Student: A lone tyrosine stands out among the leucines and isoleucines on this target's helical face. The target is a conserved protein from Sulfolobus acidocaldarius, or possibly one domain of it: MKLRINKIPKSEEDLDTIRREIEDEHHHDEHGEHIDQHMLDEILSALQQLQIKINETKDDTERCKGEISRIYSILSKLVVATFTEDKDQRIKILRELLSQLE

The starting design is a 94-residue minibinder: DDDDDDDEEDAEEILRLIDELEETDDPIEKAKILKKIIKYLIMEFIRQSEKGKSGESFIKALAILIKLVAPFFGYNGSRKEMKELLKALIESNQ

What are our comparisons based on?

Tutor: Every structure and every verdict on binding is computed, not measured. Each round makes swaps in the binder and is compared with the parent sequence, the best design up to that point.

Student: The first swap is I38M, in helix 2. The isoleucine rests against target L101.

Tutor: It is expected to enhance affinity, and it enters the parent sequence. The binder shifts, and M38 lies against target I71, I74 and L75. A longer, unbranched side chain probably adapts better to that nonpolar patch.

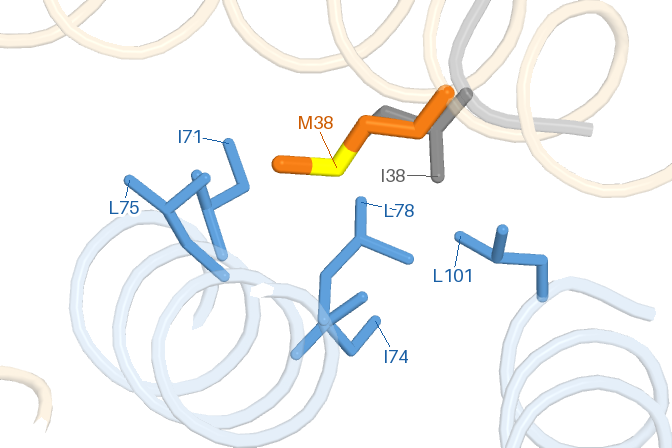
I38M near target I71, I74, L75, L78 and L101, with the old side chain gray, the new one orange and target residues blue. These views use one predicted model apiece and draw its polar contacts as dashes; the text follows the consensus of the predictions, so the two can differ.

Student: What about I42W? That helix 2 isoleucine sits against target L78, L94 and L98.

Tutor: The predicted effect is strongly negative. No reliable bound arrangement emerges, so there are no new contacts to read. Tryptophan is probably too bulky to fit among those leucines.

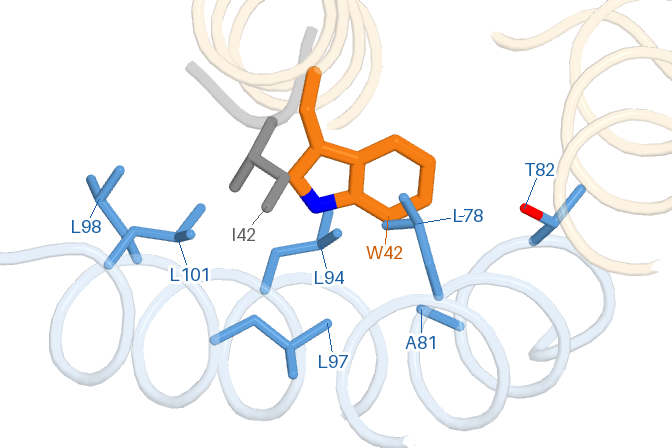
I42W laid onto the parent's pose, near target L78, L94, L97 and L98.

Student: G77M changes a loop glycine with no lasting hold on the target.

Tutor: The variant is a poorer predicted binder. Methionine finds no partner either, but the binder moves and loses contacts with target D60, Y72 and V79. The loop may need a backbone shape that glycine adopts more easily.

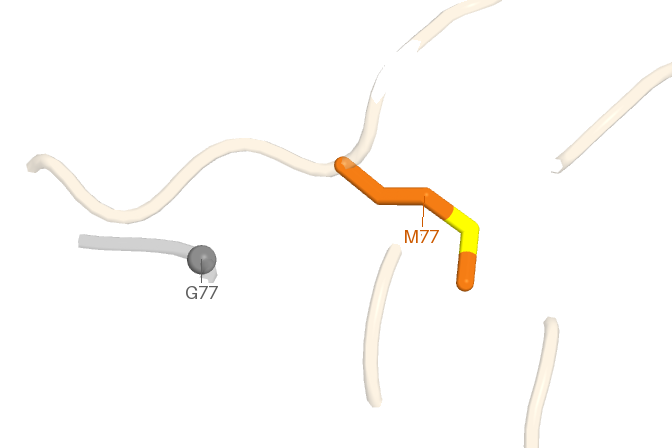
G77M with the old binder laid onto the new pose and no target residue close enough to draw.

Student: Next is F45E, in helix 2, where the ring touches target T82, R90 and L94.

Tutor: The modelled interaction gets much weaker. Glutamate keeps only L94 and makes no salt bridge with R90, while binder S92 loses its hydrogen bond to target S76. Putting a charge where a nonpolar ring was packed is probably costly.

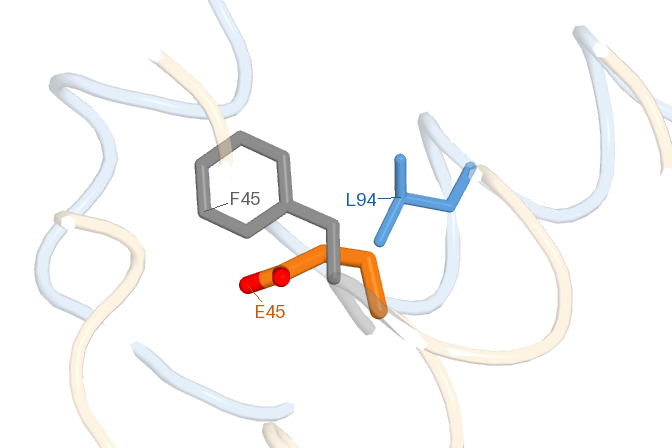
F45E beside target L94, with the old binder laid onto the new pose.

Student: And K39Q+E50Q+F73L? In helix 2, K39 and E50 form salt bridges with target E102 and R95, respectively. In helix 3, F73 touches target I68 and Y72.

Tutor: This is expected to be a stronger binder, and all three swaps join I38M in the parent sequence. Q39 lies against target L98 and L101 and hydrogen-bonds to the L101 backbone, Q50 only grazes the target, and L73 keeps Y72. Binder F72 also gains target E67 and I71. Better packing may outweigh the lost salt bridges, but no single swap can take the credit.

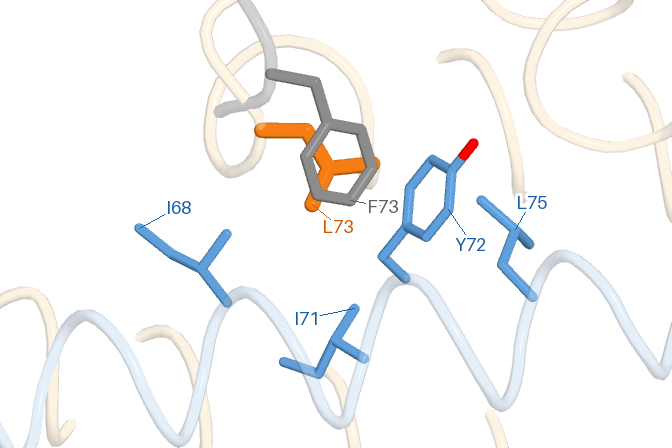
F73L near target I68, I71, Y72 and L75.

Student: Consider Q50E+L85I+S92A. Q50 skims target K87, I91 and R95. In helix 4, L85 brushes target Y72, while S92 touches Y72 and hydrogen-bonds to S76.

Tutor: Together they are expected to reduce affinity. E50 regains the R95 salt bridge, but neither I85 nor A92 holds a contact, and binder A88 loses its backbone hydrogen bond to Y72. Loosening around the tyrosine could be responsible, though the swaps cannot be separated here.

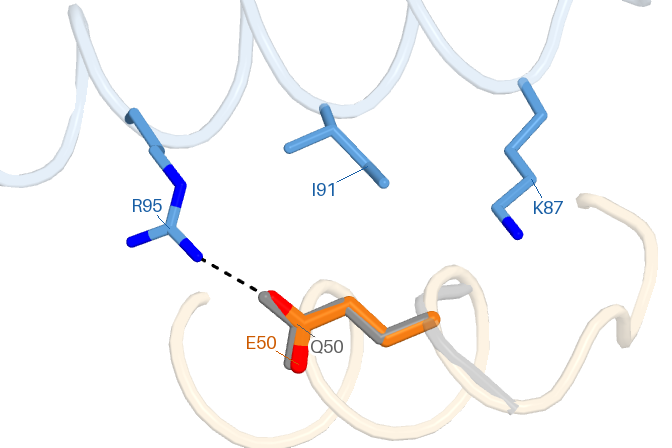
Q50E near target K87, I91 and R95.

Student: What does G55R do? This helix 3 glycine only just reaches target T82 and R90.

Tutor: Predicted affinity is about the same, so the parent sequence stays. Arginine hydrogen-bonds to the T82 backbone and touches target E85 and R90. However, it brings positive charge near R90, and binder K53 loses its backbone hydrogen bond to that residue. The gains and losses may cancel.

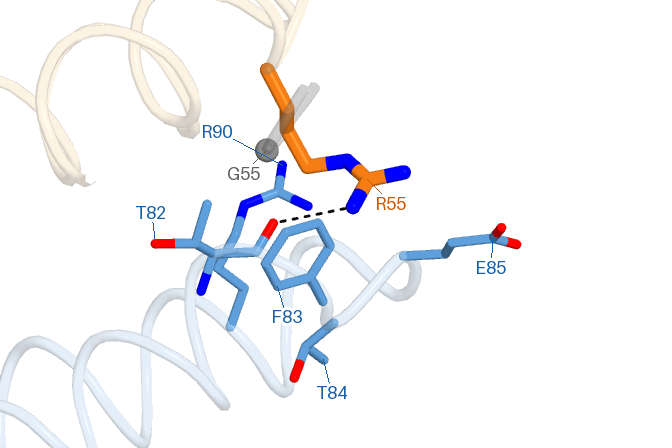
G55R near target T82, E85 and R90.

Student: Then K35L+Q39K+L62V. K35, in helix 2, forms a salt bridge with target E67, touches L101 and sits near the like charge of R70. Q39 holds target L98 and L101, and L62, in helix 3, meets target V79 and T82.

Tutor: The modelled interaction gets weaker, and the pose changes. L35 touches target R70, I71 and L101 but cannot pair with E67. K39 lacks the backbone hydrogen bond, and the shorter V62 hardly reaches the target. The lost salt bridge and thinner packing are both plausible causes.

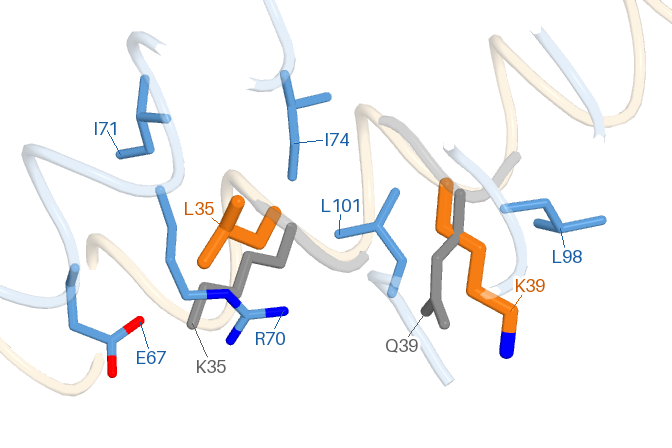
K35L and Q39K near target E67, R70, I71, L98 and L101, with the old binder laid onto the new pose.

Student: N76L replaces a loop asparagine that has no steady partner on the target.

Tutor: It is expected to be a much weaker binder. Leucine has no partner either, yet the binder shifts, and its L73, A88 and L89 all let go of target Y72. Asparagine often supports turns, so this loop may help position the neighboring helices.

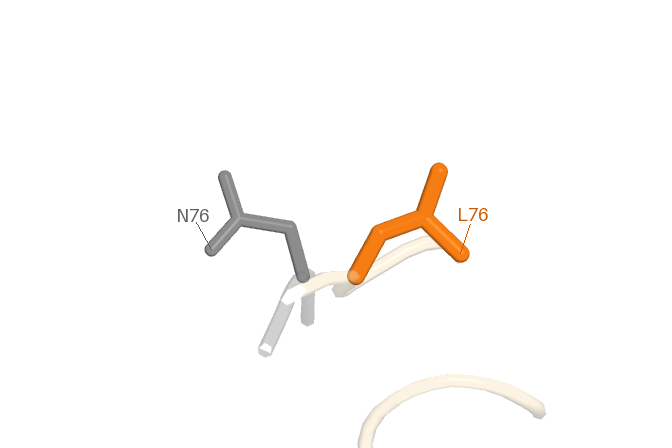
N76L with the old binder laid onto the new pose and no target residue within drawing range.

Student: How about K32R+G55R+S92A? K32, in helix 2, has no regular target contact, G55 skims target T82 and R90, and S92 engages target Y72 and S76.

Tutor: The predicted effect is roughly neutral, and none is kept. R32 stays unengaged, and R55 behaves as before. A92 loses the S76 hydrogen bond but this time still touches Y72, which suggests that bond is dispensable, at least in this combination.

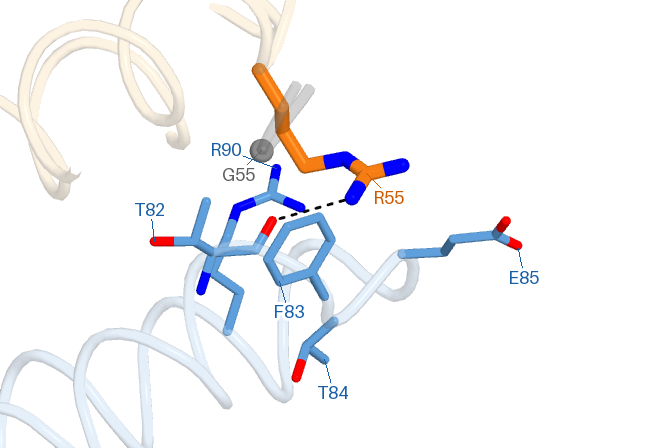
G55R, from the combined variant, near target T82, E85 and R90.

Student: A31K changes a helix 2 alanine that rests on target E67.

Tutor: That is expected to reduce affinity sharply. Lysine does form a salt bridge with E67, but binder P27 and I28 lose target C64, and I28 also loses R63. A small side chain probably lets this end of the helix sit close.

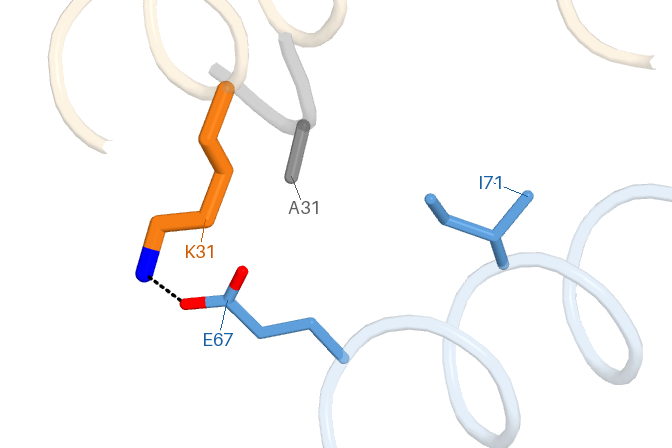
A31K near target E67 and I71.

Student: And V69I, in helix 3, where valine touches target L75?

Tutor: The modelled interaction barely changes, so valine stays. Isoleucine keeps L75 and reaches target I71 too. There seems to be room for the extra carbon, but little reward.

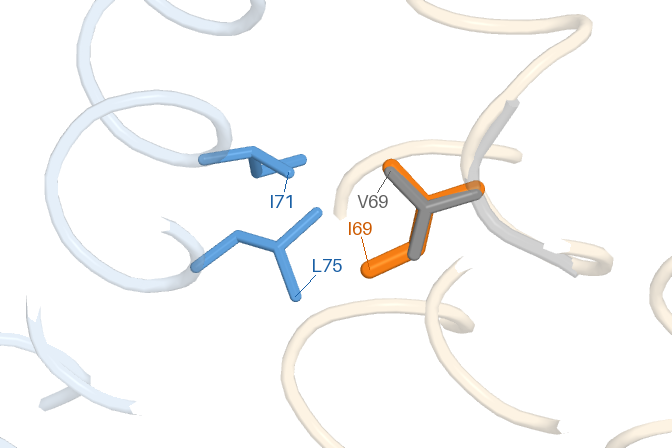
V69I near target I71 and L75.

Student: Now Q39K alone. The glutamine lies against target L98 and L101 and hydrogen-bonds to the L101 backbone.

Tutor: Expected affinity is essentially unchanged, and Q39 remains, even though lysine loses the hydrogen bond and only brushes those leucines. So the earlier predicted gain probably owes more to E50Q or F73L, and the predicted loss with K35L+Q39K+L62V more to K35L or L62V.

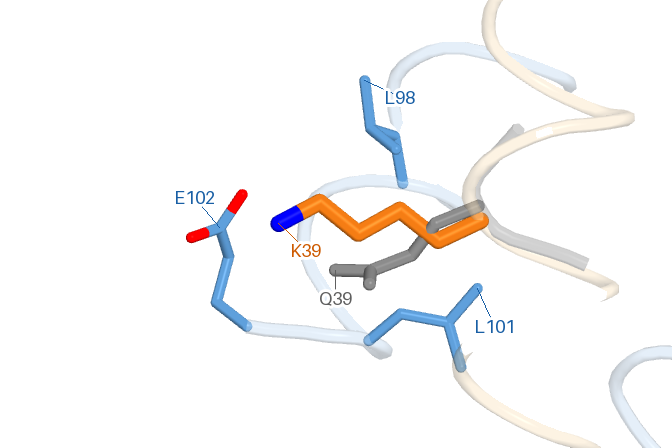
Q39K near target L98, L101 and E102.

Student: What of L34I+M38Y+G55L? In helix 2, L34 touches target I71, and M38 touches target I74 and L75. G55 lies at the fringe of target T82 and R90.

Tutor: It is a comparable predicted binder and is not adopted. I34 keeps I71, and L55 just grazes T82. Y38 spreads over target I71, I74, L75, L78 and L101 and hydrogen-bonds to the I71 backbone, while binder K53 loses its bond to R90. Position 38 apparently has room for a ring, though the other swaps could mask its effect.

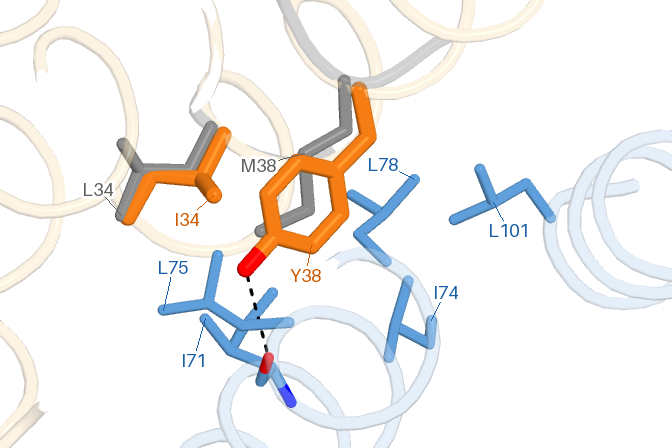
M38Y and L34I near target I71, I74, L75, L78 and L101.

Student: N93L is in helix 4. The asparagine touches target S76 and V80, hydrogen-bonding to the serine's side chain and backbone.

Tutor: Here the predicted effect is negative. Leucine touches S76, V79 and V80, but its side chain cannot hydrogen-bond, and binder I59 loses target F83. This spot seems to favor a polar partner over extra nonpolar surface.

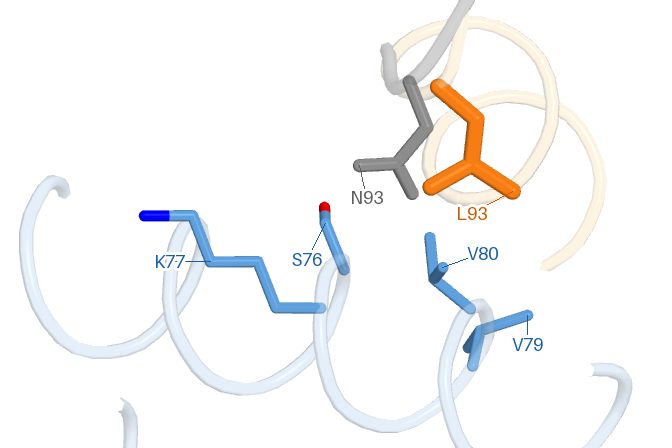
N93L near target S76, K77, V79 and V80.

Student: Take I42W+L65F+S92E. I42 nestles among target L78, L94 and L98. L65, in helix 3, touches target L75, and S92 engages target Y72 and S76.

Tutor: This is a far poorer predicted binder, with no trustworthy placement on the target. I42W does the same alone and may be explanation enough, so we learn little about the other two swaps.

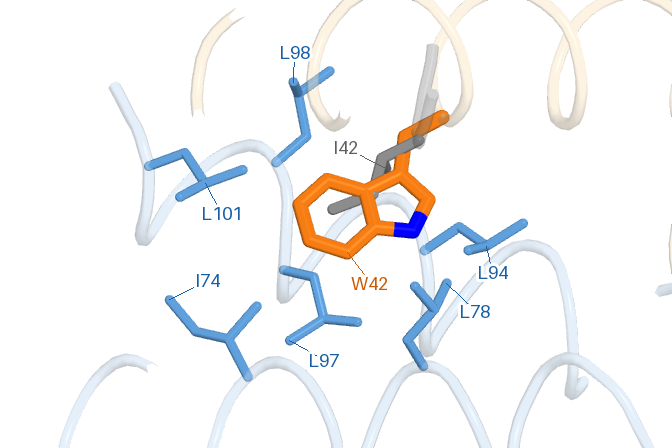
I42W, from the combined variant, near target L78, L94, L97 and L98.

Student: And K53M+I66V+L89V? K53, in a loop, hydrogen-bonds through its backbone to target R90. I66, in helix 3, touches target L75. L89, in helix 4, meets target Y72, L75, S76 and V79.

Tutor: The modelled interaction gets far weaker. M53 and V66 preserve their contacts, but V89 leaves its whole patch and touches target M39 instead. Shortening that leucine is the leading suspect, although it is not tested alone.

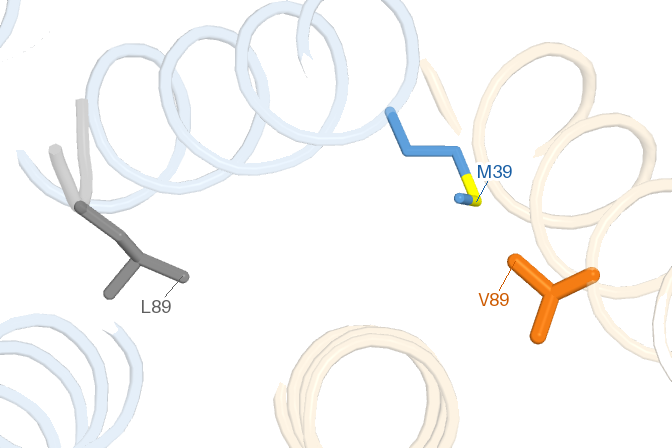
L89V beside target M39, with the old binder laid onto the new pose.

Student: What happens with S92L? The serine sits against target Y72 and hydrogen-bonds to S76.

Tutor: It is expected to reduce affinity greatly. Leucine holds no contact, binder A88 loses its bond to Y72, and binder L89 loses target Y72 and L75. Since alanine can be tolerated here, bulk is a likelier cause than the missing hydroxyl.

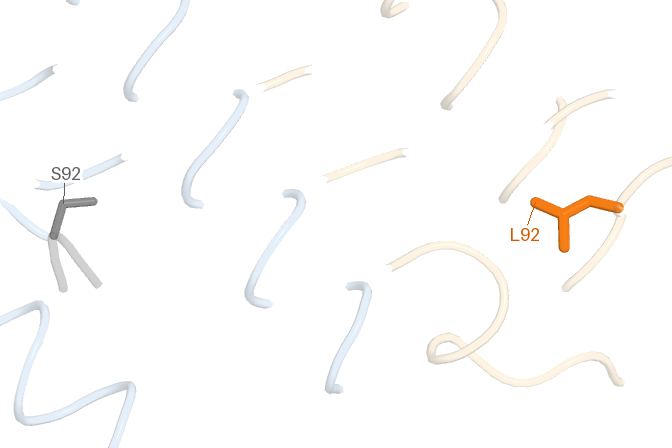
S92L with the old binder laid onto the new pose and no target residue near enough to show.

Student: E56I changes a helix 3 glutamate that just brushes target T82.

Tutor: The predicted effect is negligible, so the parent sequence stands. Isoleucine also only brushes T82, and the position is probably too peripheral to matter much.

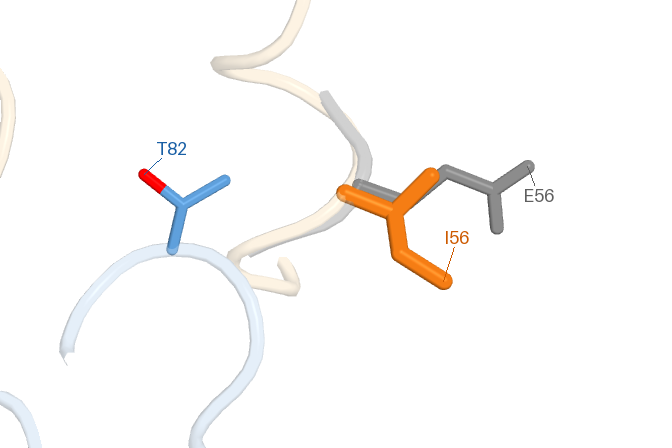
E56I near target T82.

Student: Which design comes out best overall?

Tutor: The one with I38M+K39Q+E50Q+F73L, a far better predicted binder than the start, with a confidently modelled interface: DDDDDDDEEDAEEILRLIDELEETDDPIEKAKILKKIMQYLIMEFIRQSQKGKSGESFIKALAILIKLVAPFLGYNGSRKEMKELLKALIESNQ

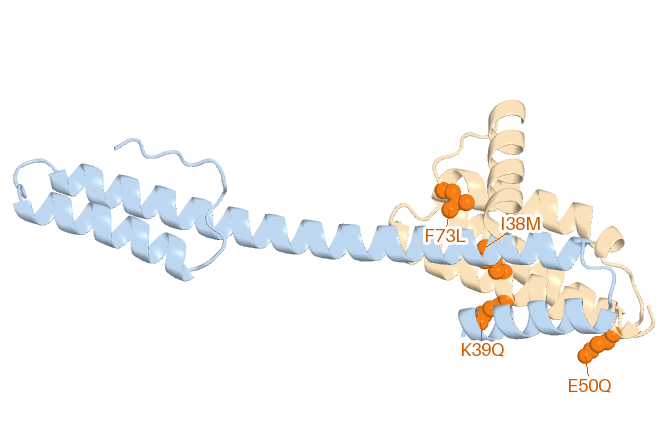
The final complex, with the target pale blue, the binder pale orange and the side chains that differ from the start as orange spheres.

Student: So what does this target want from a binder?

Tutor: The predictions favor nonpolar side chains fitted to its helical face. Binder helix 2 offers flexible M38 to target I74 and L75, medium-sized I42 to target L78, L94 and L98, and aromatic F45 to target L94. Helix 3 covers target L75 with L65, I66 and V69, and meets target Y72 with L73. Helix 4 appears to need leucine's reach at 89, a small residue at 92 and a hydrogen-bonding one at 93, all facing target S76 and its neighbors.

They also favor keeping binder A31 small and leaving N76 and G77 in the loop, even though those two make no steady target contact. Binder positions 39, 55 and 56 look more forgiving. The changes to avoid are bulk at 31, 42 or 92, negative charge at 45, and adding a salt bridge at the expense of close packing.